The target was a CRISPR-associated protein of the Cse2 family, from bacteria.

Target sequence: MTELKKVQFFEEGHPASDYILEWWGDLKQNKGNRAELRRCKNLKEIQLASAYQRCYWQLIEHFTQGQQVPSREQMAIIIGLAAHIEENDTKYKDSDSNNEKEYYFAYQMAAPKGKEKNTPPKLSELRFRRLLKIKDREKLFRFLIQVIRLLDKKVNLLDLLSIAYYWGDKAKPNLAYKYYKKANLKLSEGG

Starting binder sequence: GDDEDSEDDEANIARAARLARAVVRNPRNQKDTIALFSVVLAIIRRGSRRAKRRAIRLMRRALAALSGRNDVYSNIIKDLLEIGIELLEDEL

Predicted complex (target, then binder):
């Protein structure tokens, strides 16, 4: 049994990433499991939930000996957030070409609220800075649920989950770079 | 309140006790593990204070019975037991 060490969890082609996409798709057809997860007050309750346990037990089968298996706490935020996402939105078309580009979660947060010139981003810069200051996983979980709702529950599933999974001082600069790059293109004229 | 032990509380405690013993005997049994912690969640959410104290005691017995085992499944069960105890204590 051989797996490529260079393919990371949450990248396309990793078996666990494919499993998460399938499992998440099944939540649309199993509203009881989705409701169970949405009912949980915190990440500890998520870990005890039957829908969480079934997903986690299946998920760990997609990691070989020698690969780091995700911790139950790390997967609690993943499975908990996924229950609040209703549409997976991974691509957008660049206005100057027919090329589809990856629709990073950061770009979705920075997208304008409306079509008018100088419209502010959906997640304001102030709120984005508050997100970046979060260190506690319970606070991150609650904040990201609010952002999912702000984005009409339509987000890039694997990108959001990867950001939450790897949350820390190394992931935040890349998230901020993408957010400000997209927000600056929209806000530089309205200043 | 504490003085409203229900037939549901007694049934849930009896079920939790049976499942805890089964899980200690075979930590690899996913069905029993899922069922145990579903009952524990029910007690956390709706159990009387007495039922919650009883659940803590049976979970601590299970934790002690697993303490000498270090396989991955036993460690998962020990962690889940600790989480359940913590949530129950928070309700008291």
């Amino acid at each position: 049994m051989t797996e490529l060490k260079k393919v990371q969890f949450f990248e396309e082609g990793h078996p666990a990433s494919d499993y998460i996409l399938e499992w998440w798709g099944d939540l649309k057809q199993n509203k009881g499991n989705r409701a169970e997860l949405r009912r949980c007050k915190n990440l500890k309750e998520i870990q005890l939930a039957s829908a969480y346990q079934r997903c986690y037990w299946q998920l760990i089968e997609h990691f070989t000996q020698g690969q780091q298996v995700p911790s139950r706490e790390q997967m609690a935020i993943i499975i908990g957030l996924a229950a609040h996402i209703e549409e997976n939105d991974t691509k957008y078309k660049d206005s100057d070409s027919n090329n589809e580009k990856e629709y990073y979660f950061a770009y979705q947060m920075a997208a304008p609220k409306g079509k008018e010139k100088n419209t502010p981003p959906k997640l304001s810069e102030l709120r984005f800075r508050r997100l970046l200051k979060i260190k506690d996983r319970e606070k991150l979980f609650r904040f990201l649920i609010q952002v999912i709702r702000l984005l009409d529950k339509k987000v890039n599933l694997l990108d959001l989950l990867s950001i939450a999974y790897y949350w820390g001082d190394k992931a935040k600069p890349n998230l901020a770079y993408k957010y400000y790059k997209k927000a600056n293109l929209k806000l530089s004229e309205g200043g | 309140g504490d003085d409203e032990d229900s037939e549901d509380d007694e049934a849930n405690i009896a079920r939790a006790a049976r499942l805890a013993r089964a899980v200690v005997r075979n930590p690899r049994n996913q069905k029993d593990t899922i069922a145990l912690f579903s009952v524990v969640l029910a007690i956390i959410r709706r159990g009387s204070r007495r039922a919650k104290r009883r659940a803590i005691r049976l979970m601590r017995r299970a934790l002690a019975a697993l303490s000498g085992r270090n396989d991955v499944y036993s460690n998962i069960i020990k962690d889940l037991l600790e989480i359940g105890i913590e949530l129950l204590e928070d309700e008291l």

All structures and effects on binding described here were computed predictions, not laboratory measurements.

## Mutant 1: Arg45 to Val

Arg45, in binder helix 2, formed a salt bridge with target Glu45 but lay near the like-charged target Arg39. Changing it to Val gave a predicted poorer binder than the starting design, which remained the baseline. Val45 made no lasting target contact, suggesting that losing the interaction with Glu45 outweighed any relief from repulsion.

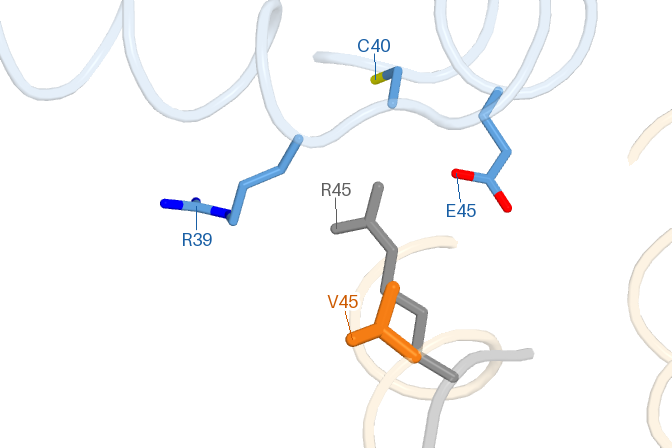
Arg45 to Val, with the old side chain gray, the new one orange, and target Arg39, Cys40 and Glu45 blue. Dashes in these pictures mark polar contacts in a single prediction; only those that persist from model to model count as bonds in the text.

## Mutant 2: Leu41 to Ser

Leu41, also in binder helix 2, rested against target Glu45 and Leu48. Changing it to Ser yielded a looser binder in the prediction. Ser41 could not be placed reliably, but so small and polar a side chain probably could not replace the leucine's nonpolar surface.

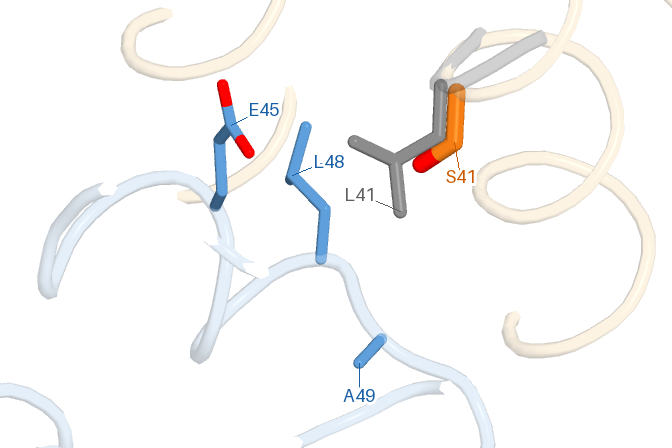
Leu41 to Ser, with target Glu45, Leu48 and Ala49.

## Mutant 3: Leu80 to Asp

Leu80, in binder helix 4, touched target Leu48. Changing it to Asp produced tighter predicted binding, and this mutant became the baseline. Asp80 kept that contact while hydrogen bonding to target Gln47 and Gln53 and forming a salt bridge with target Arg72, although binder Ile76 lost contact with target Trp57. A carboxylate is costly to remove from water, but here it probably repaid the cost by engaging polar groups that leucine could not satisfy.

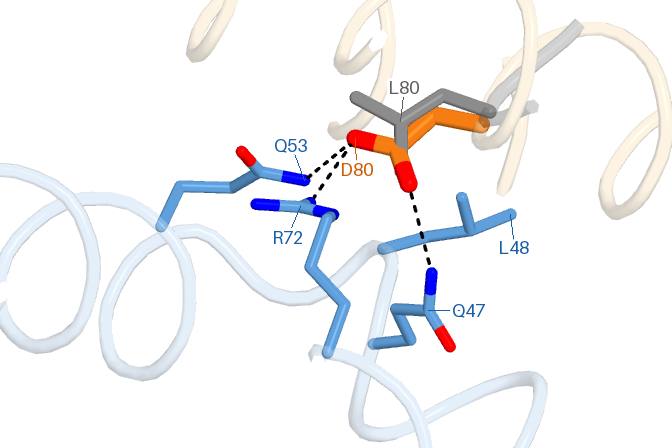
Leu80 to Asp, with target Gln47, Leu48, Gln53 and Arg72.

## Mutant 4: Ile76 to Thr

Binder Ile76, which lay against target Arg72 from helix 4, was changed to Thr. In silico, affinity declined relative to the new baseline. Thr76 still touched Arg72, but binder Asp79 lost its salt bridge to that residue, and binder Asp80 lost its hydrogen bond to target Gln47. The larger isoleucine may have held these polar partners in position.

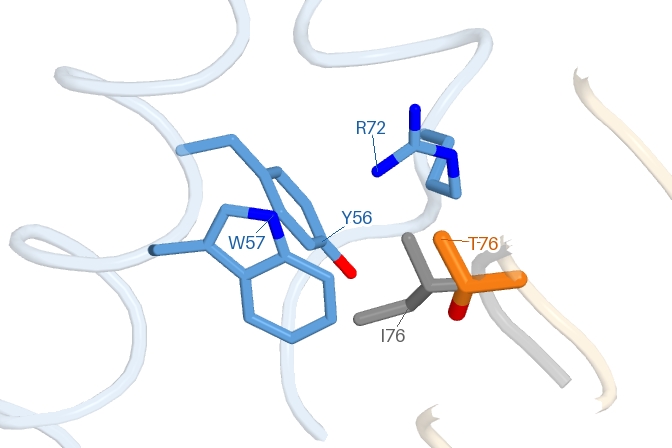
Ile76 to Thr, with target Tyr56, Trp57 and Arg72.

## Mutant 5: Arg45 to Val

Arg45 to Val was repeated in the binder carrying Asp80, where the arginine still paired with target Glu45 near target Arg39. The mutant was predicted to be a far poorer binder than the baseline. Binder Ile76 regained target Trp57, but Val45 again found no stable partner, probably being too short and lacking a polar group for Glu45.

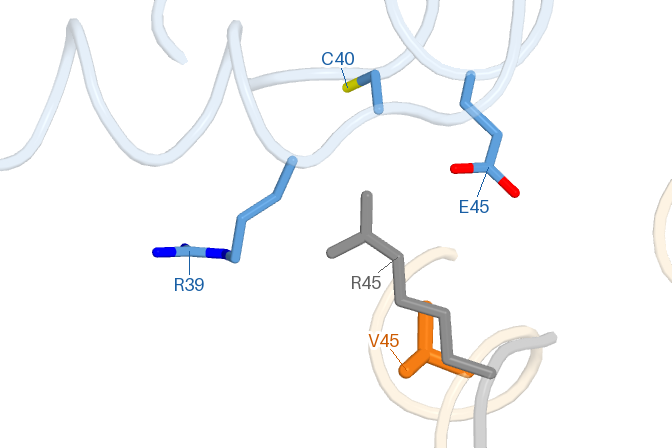
Arg45 to Val, with target Arg39, Cys40 and Glu45.

## Mutant 6: Pro27 to Ala

Pro27, in a binder loop, only grazed target Trp57. Changing it to Ala yielded a binder modelled as equivalent to the baseline, and the change was not kept. Ala27 was just as peripheral, which probably explained the tolerance. Binder Asp79 lost its salt bridge to target Arg72 without evident cost.

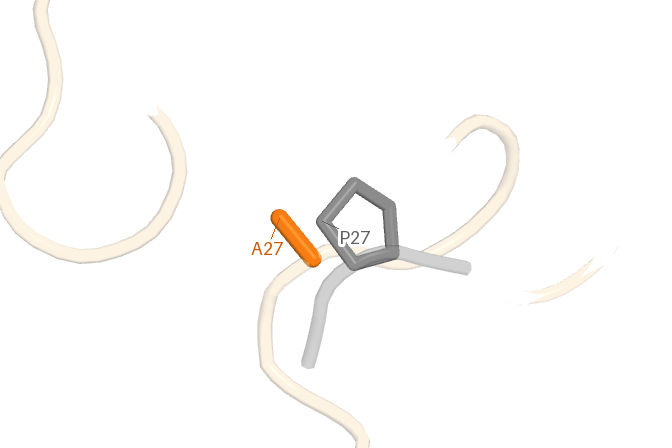
Pro27 to Ala, with no target residue near enough to be drawn.

## Mutant 7: Gln30 to Thr

Gln30, in binder helix 2, leaned on target Trp57. Changing it to Thr produced tighter computed binding, and Thr30 joined Asp80 in the baseline. Thr30 kept the contact, and binder Ile34 and Ile76 now also met Trp57, while binder Asp79 lost its salt bridge to target Arg72. The shorter side chain may have let both helices close around the indole ring.

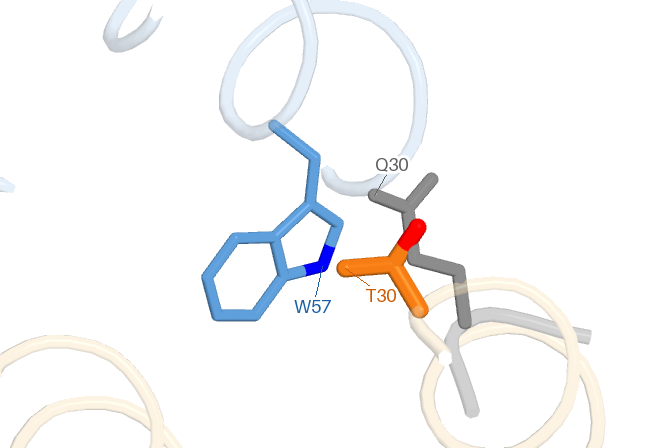
Gln30 to Thr, with target Trp57.

## Mutant 8: Phe37 to Ala

Binder Phe37, which contacted target Leu48 from helix 2, was changed to Ala. Computed affinity fell below that of the baseline. Ala37 still touched Leu48, but binder Leu41 parted from target Ala49, and binder Ile77 from target Trp57. The aromatic ring probably both covered nonpolar surface and supported the surrounding packing.

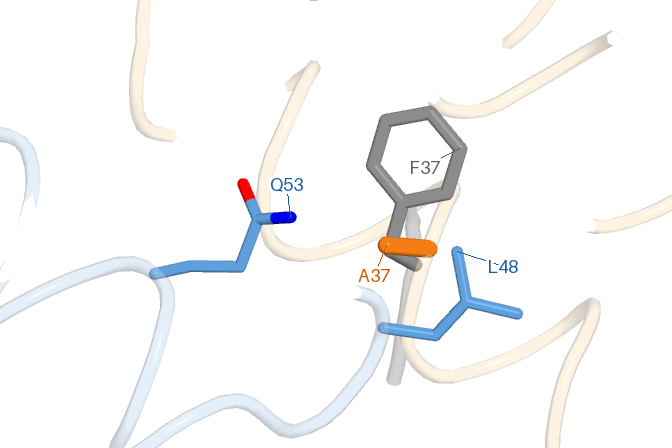
Phe37 to Ala, with target Leu48 and Gln53.

## Mutant 9: Arg45 to Tyr

Binder Arg45, still bridged to target Glu45 and close to target Arg39, was changed to Tyr. The mutant was predicted to be on par with the baseline, so Arg stayed. Tyr45 lay against Glu45 and hydrogen bonded to it. Taken with the valine mutants, this suggested that reaching the glutamate with a polar group mattered more than carrying a positive charge.

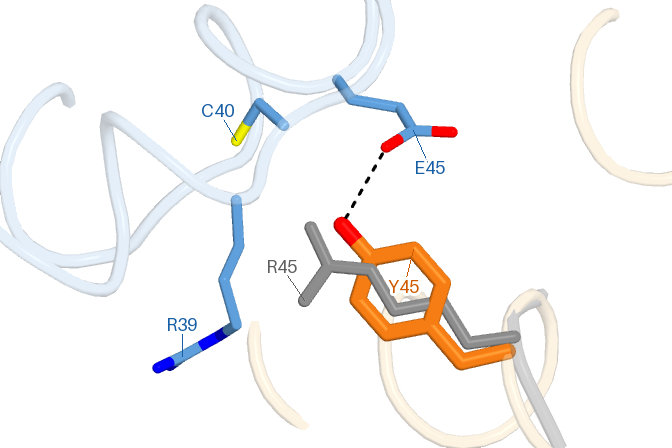
Arg45 to Tyr, with target Arg39, Cys40 and Glu45.

## Mutant 10: Ile34 to Thr

Ile34, in binder helix 2, touched target Ser50, Gln53, Arg54 and Trp57. Changing it to Thr yielded a binder predicted to match the baseline, which was retained. Thr34 kept only Ser50 and Gln53, so the contacts lost from this position apparently contributed little on balance.

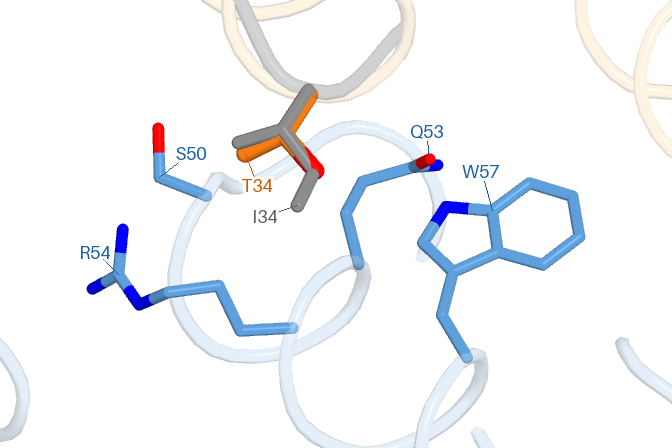
Ile34 to Thr, with target Ser50, Gln53, Arg54 and Trp57.

## Mutant 11: Thr33 to Ile

Thr33, in binder helix 2, sat against target Trp57. Changing it to Ile produced equivalent modelled binding and was not carried forward. Ile33 touched the same ring and gained no new partner, suggesting that either branched side chain sufficed.

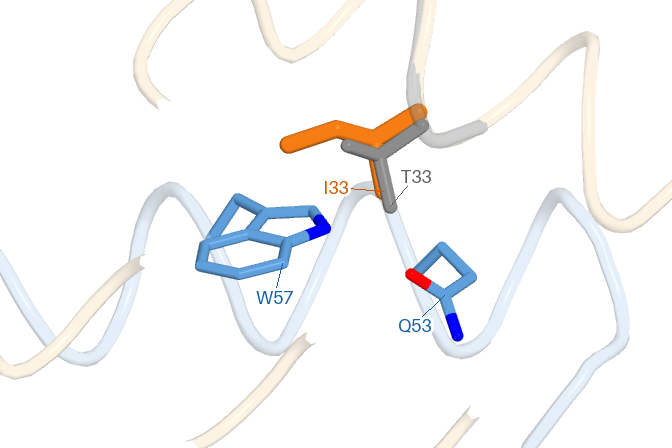
Thr33 to Ile, with target Gln53 and Trp57.

## Mutant 12: Glu86 to Ser

Glu86, in binder helix 4, lay along target Lys44 and formed a salt bridge with it. With Ser in its place, affinity in silico was on par with the baseline, which stood. Ser86 hydrogen bonded to Lys44, perhaps compensating for the missing ion pair, while binder Ile77 lost contact with target Trp57.

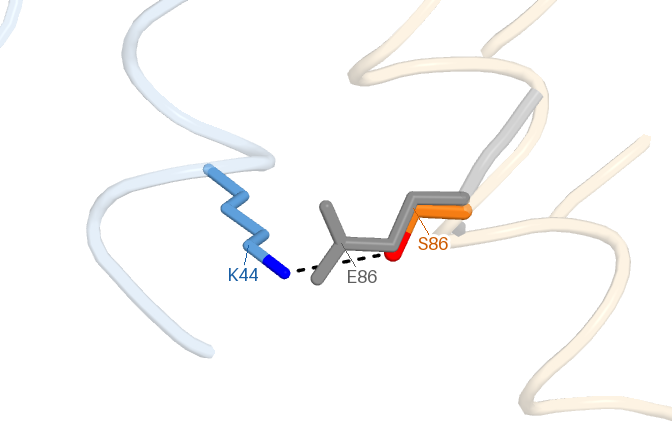
Glu86 to Ser, with target Lys44.

## Mutant 13: Leu41 to Phe

Binder Leu41, by now touching target Glu45, Leu48 and Ala49, was changed to Phe. The prediction indicated a poorer binder than the baseline. Phe41 retained only Glu45, and binder Ile34 lost target Ser50. Since both Ser and Phe fared worse, the site probably required a particular size and shape as well as hydrophobicity.

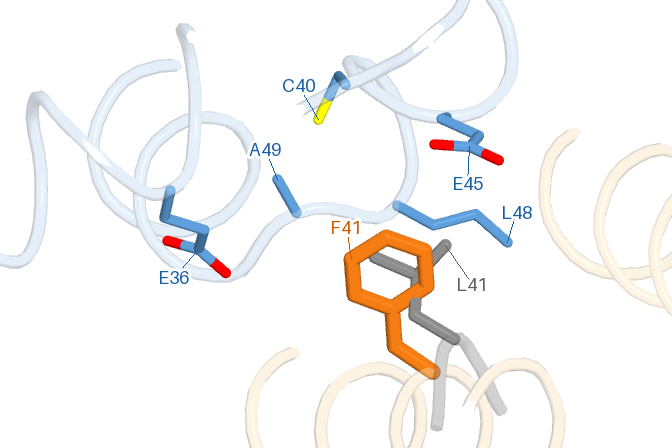
Leu41 to Phe, with target Glu36, Cys40, Glu45, Leu48 and Ala49.

## Mutant 14: Ile83 to Val

Ile83, in binder helix 4, nestled against target Lys44 and Leu48. Changing it to Val yielded a binder computed to be equivalent to the baseline, and Ile was kept. Val83 reached the same residues, so the extra carbon of isoleucine seemed dispensable.

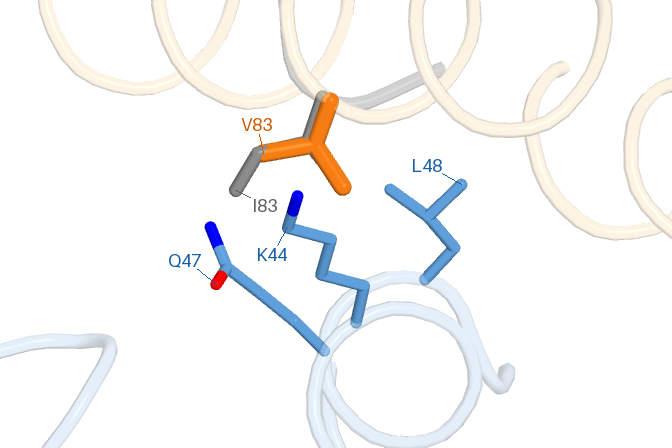
Ile83 to Val, with target Lys44, Gln47 and Leu48.

## Mutant 15: Glu86 to Ile

Binder Glu86, the salt-bridge partner of target Lys44, was next changed to Ile. This produced equivalent predicted binding and was not adopted. Ile86 still touched Lys44; elsewhere, binder Glu91 gained a salt bridge with target Lys41, and binder Ile77 lost target Trp57. With both Ser and Ile tolerated, a charge at position 86 appeared unnecessary.

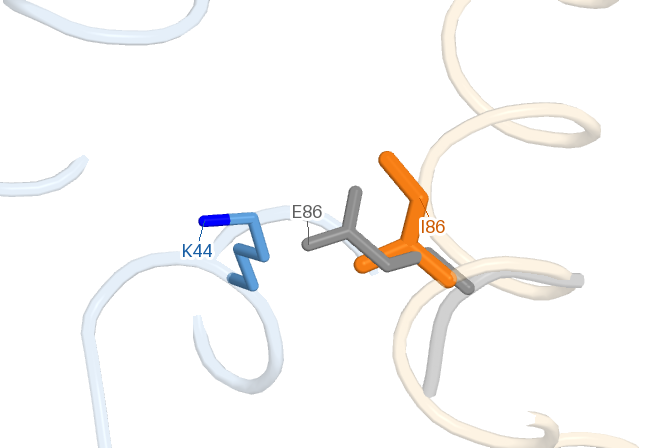
Glu86 to Ile, with target Lys44.

## Mutant 16: Ile76 to Thr

Ile76 to Thr was repeated in the binder carrying Thr30, where the isoleucine touched target Tyr56, Trp57 and Arg72. In silico, affinity dropped far below the baseline. Thr76 kept Trp57 and Arg72 but lost Tyr56, and binder Ile34 and Ile77 both separated from Trp57. The penalty exceeded that in mutant 4, possibly because Ile76 now supported a more extensive nonpolar cluster.

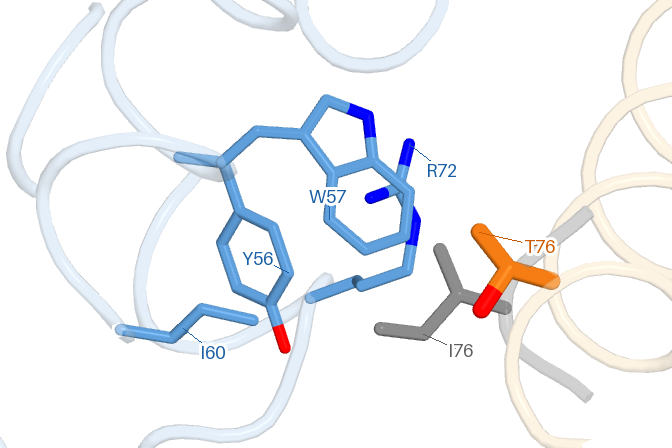
Ile76 to Thr, with target Tyr56, Trp57, Ile60 and Arg72.

## Mutant 17: Ile83 to Trp

Binder Ile83, in contact with target Lys44 and Leu48, was changed to Trp. The result was a predicted binder far poorer than the baseline. Trp83 touched target Lys44, Gln47 and Glu73 but not Leu48. Binder Asp80 also lost Leu48, and binder Glu86 no longer lay against Lys44. The bulky ring probably did not fit the space, and disturbed its neighbours.

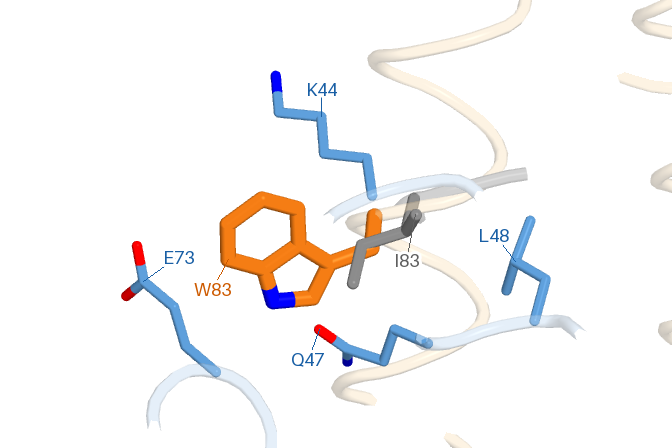
Ile83 to Trp, with target Lys44, Gln47, Leu48 and Glu73.

## The final design and the target's preferences

The best design was mutant 7, which combined Leu80 to Asp with Gln30 to Thr. It was predicted to bind far better than the starting design, and its interface was modelled with confidence.

Final binder sequence: GDDEDSEDDEANIARAARLARAVVRNPRNTKDTIALFSVVLAIIRRGSRRAKRRAIRLMRRALAALSGRNDVYSNIIKDDLEIGIELLEDEL

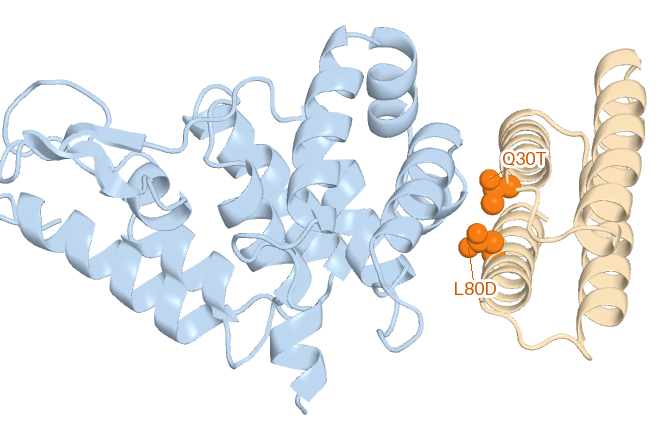
The final complex, with the target pale blue, the binder pale orange, and the changed side chains Thr30 and Asp80 as orange spheres.

The predictions favored a binder whose helices 2 and 4 covered target Leu48 and Trp57 with well-fitted side chains. Around Leu48, this meant a large ring at binder position 37, Leu at 41, and Ile or Val at 83. Around Trp57, it meant Ile at binder position 76 and the compact Thr at 30. The target's polar groups were best met by Asp at binder position 80, facing target Gln47, Gln53 and Arg72, and by a long hydrogen-bond donor at binder position 45, Arg or Tyr, reaching target Glu45.

Binder positions 27, 33, 34 and 86 tolerated the changes tried. The predictions disfavored small replacements at 37 and 41, a short nonpolar residue at 45, a smaller polar one at 76, and bulky aromatics at 41 and 83.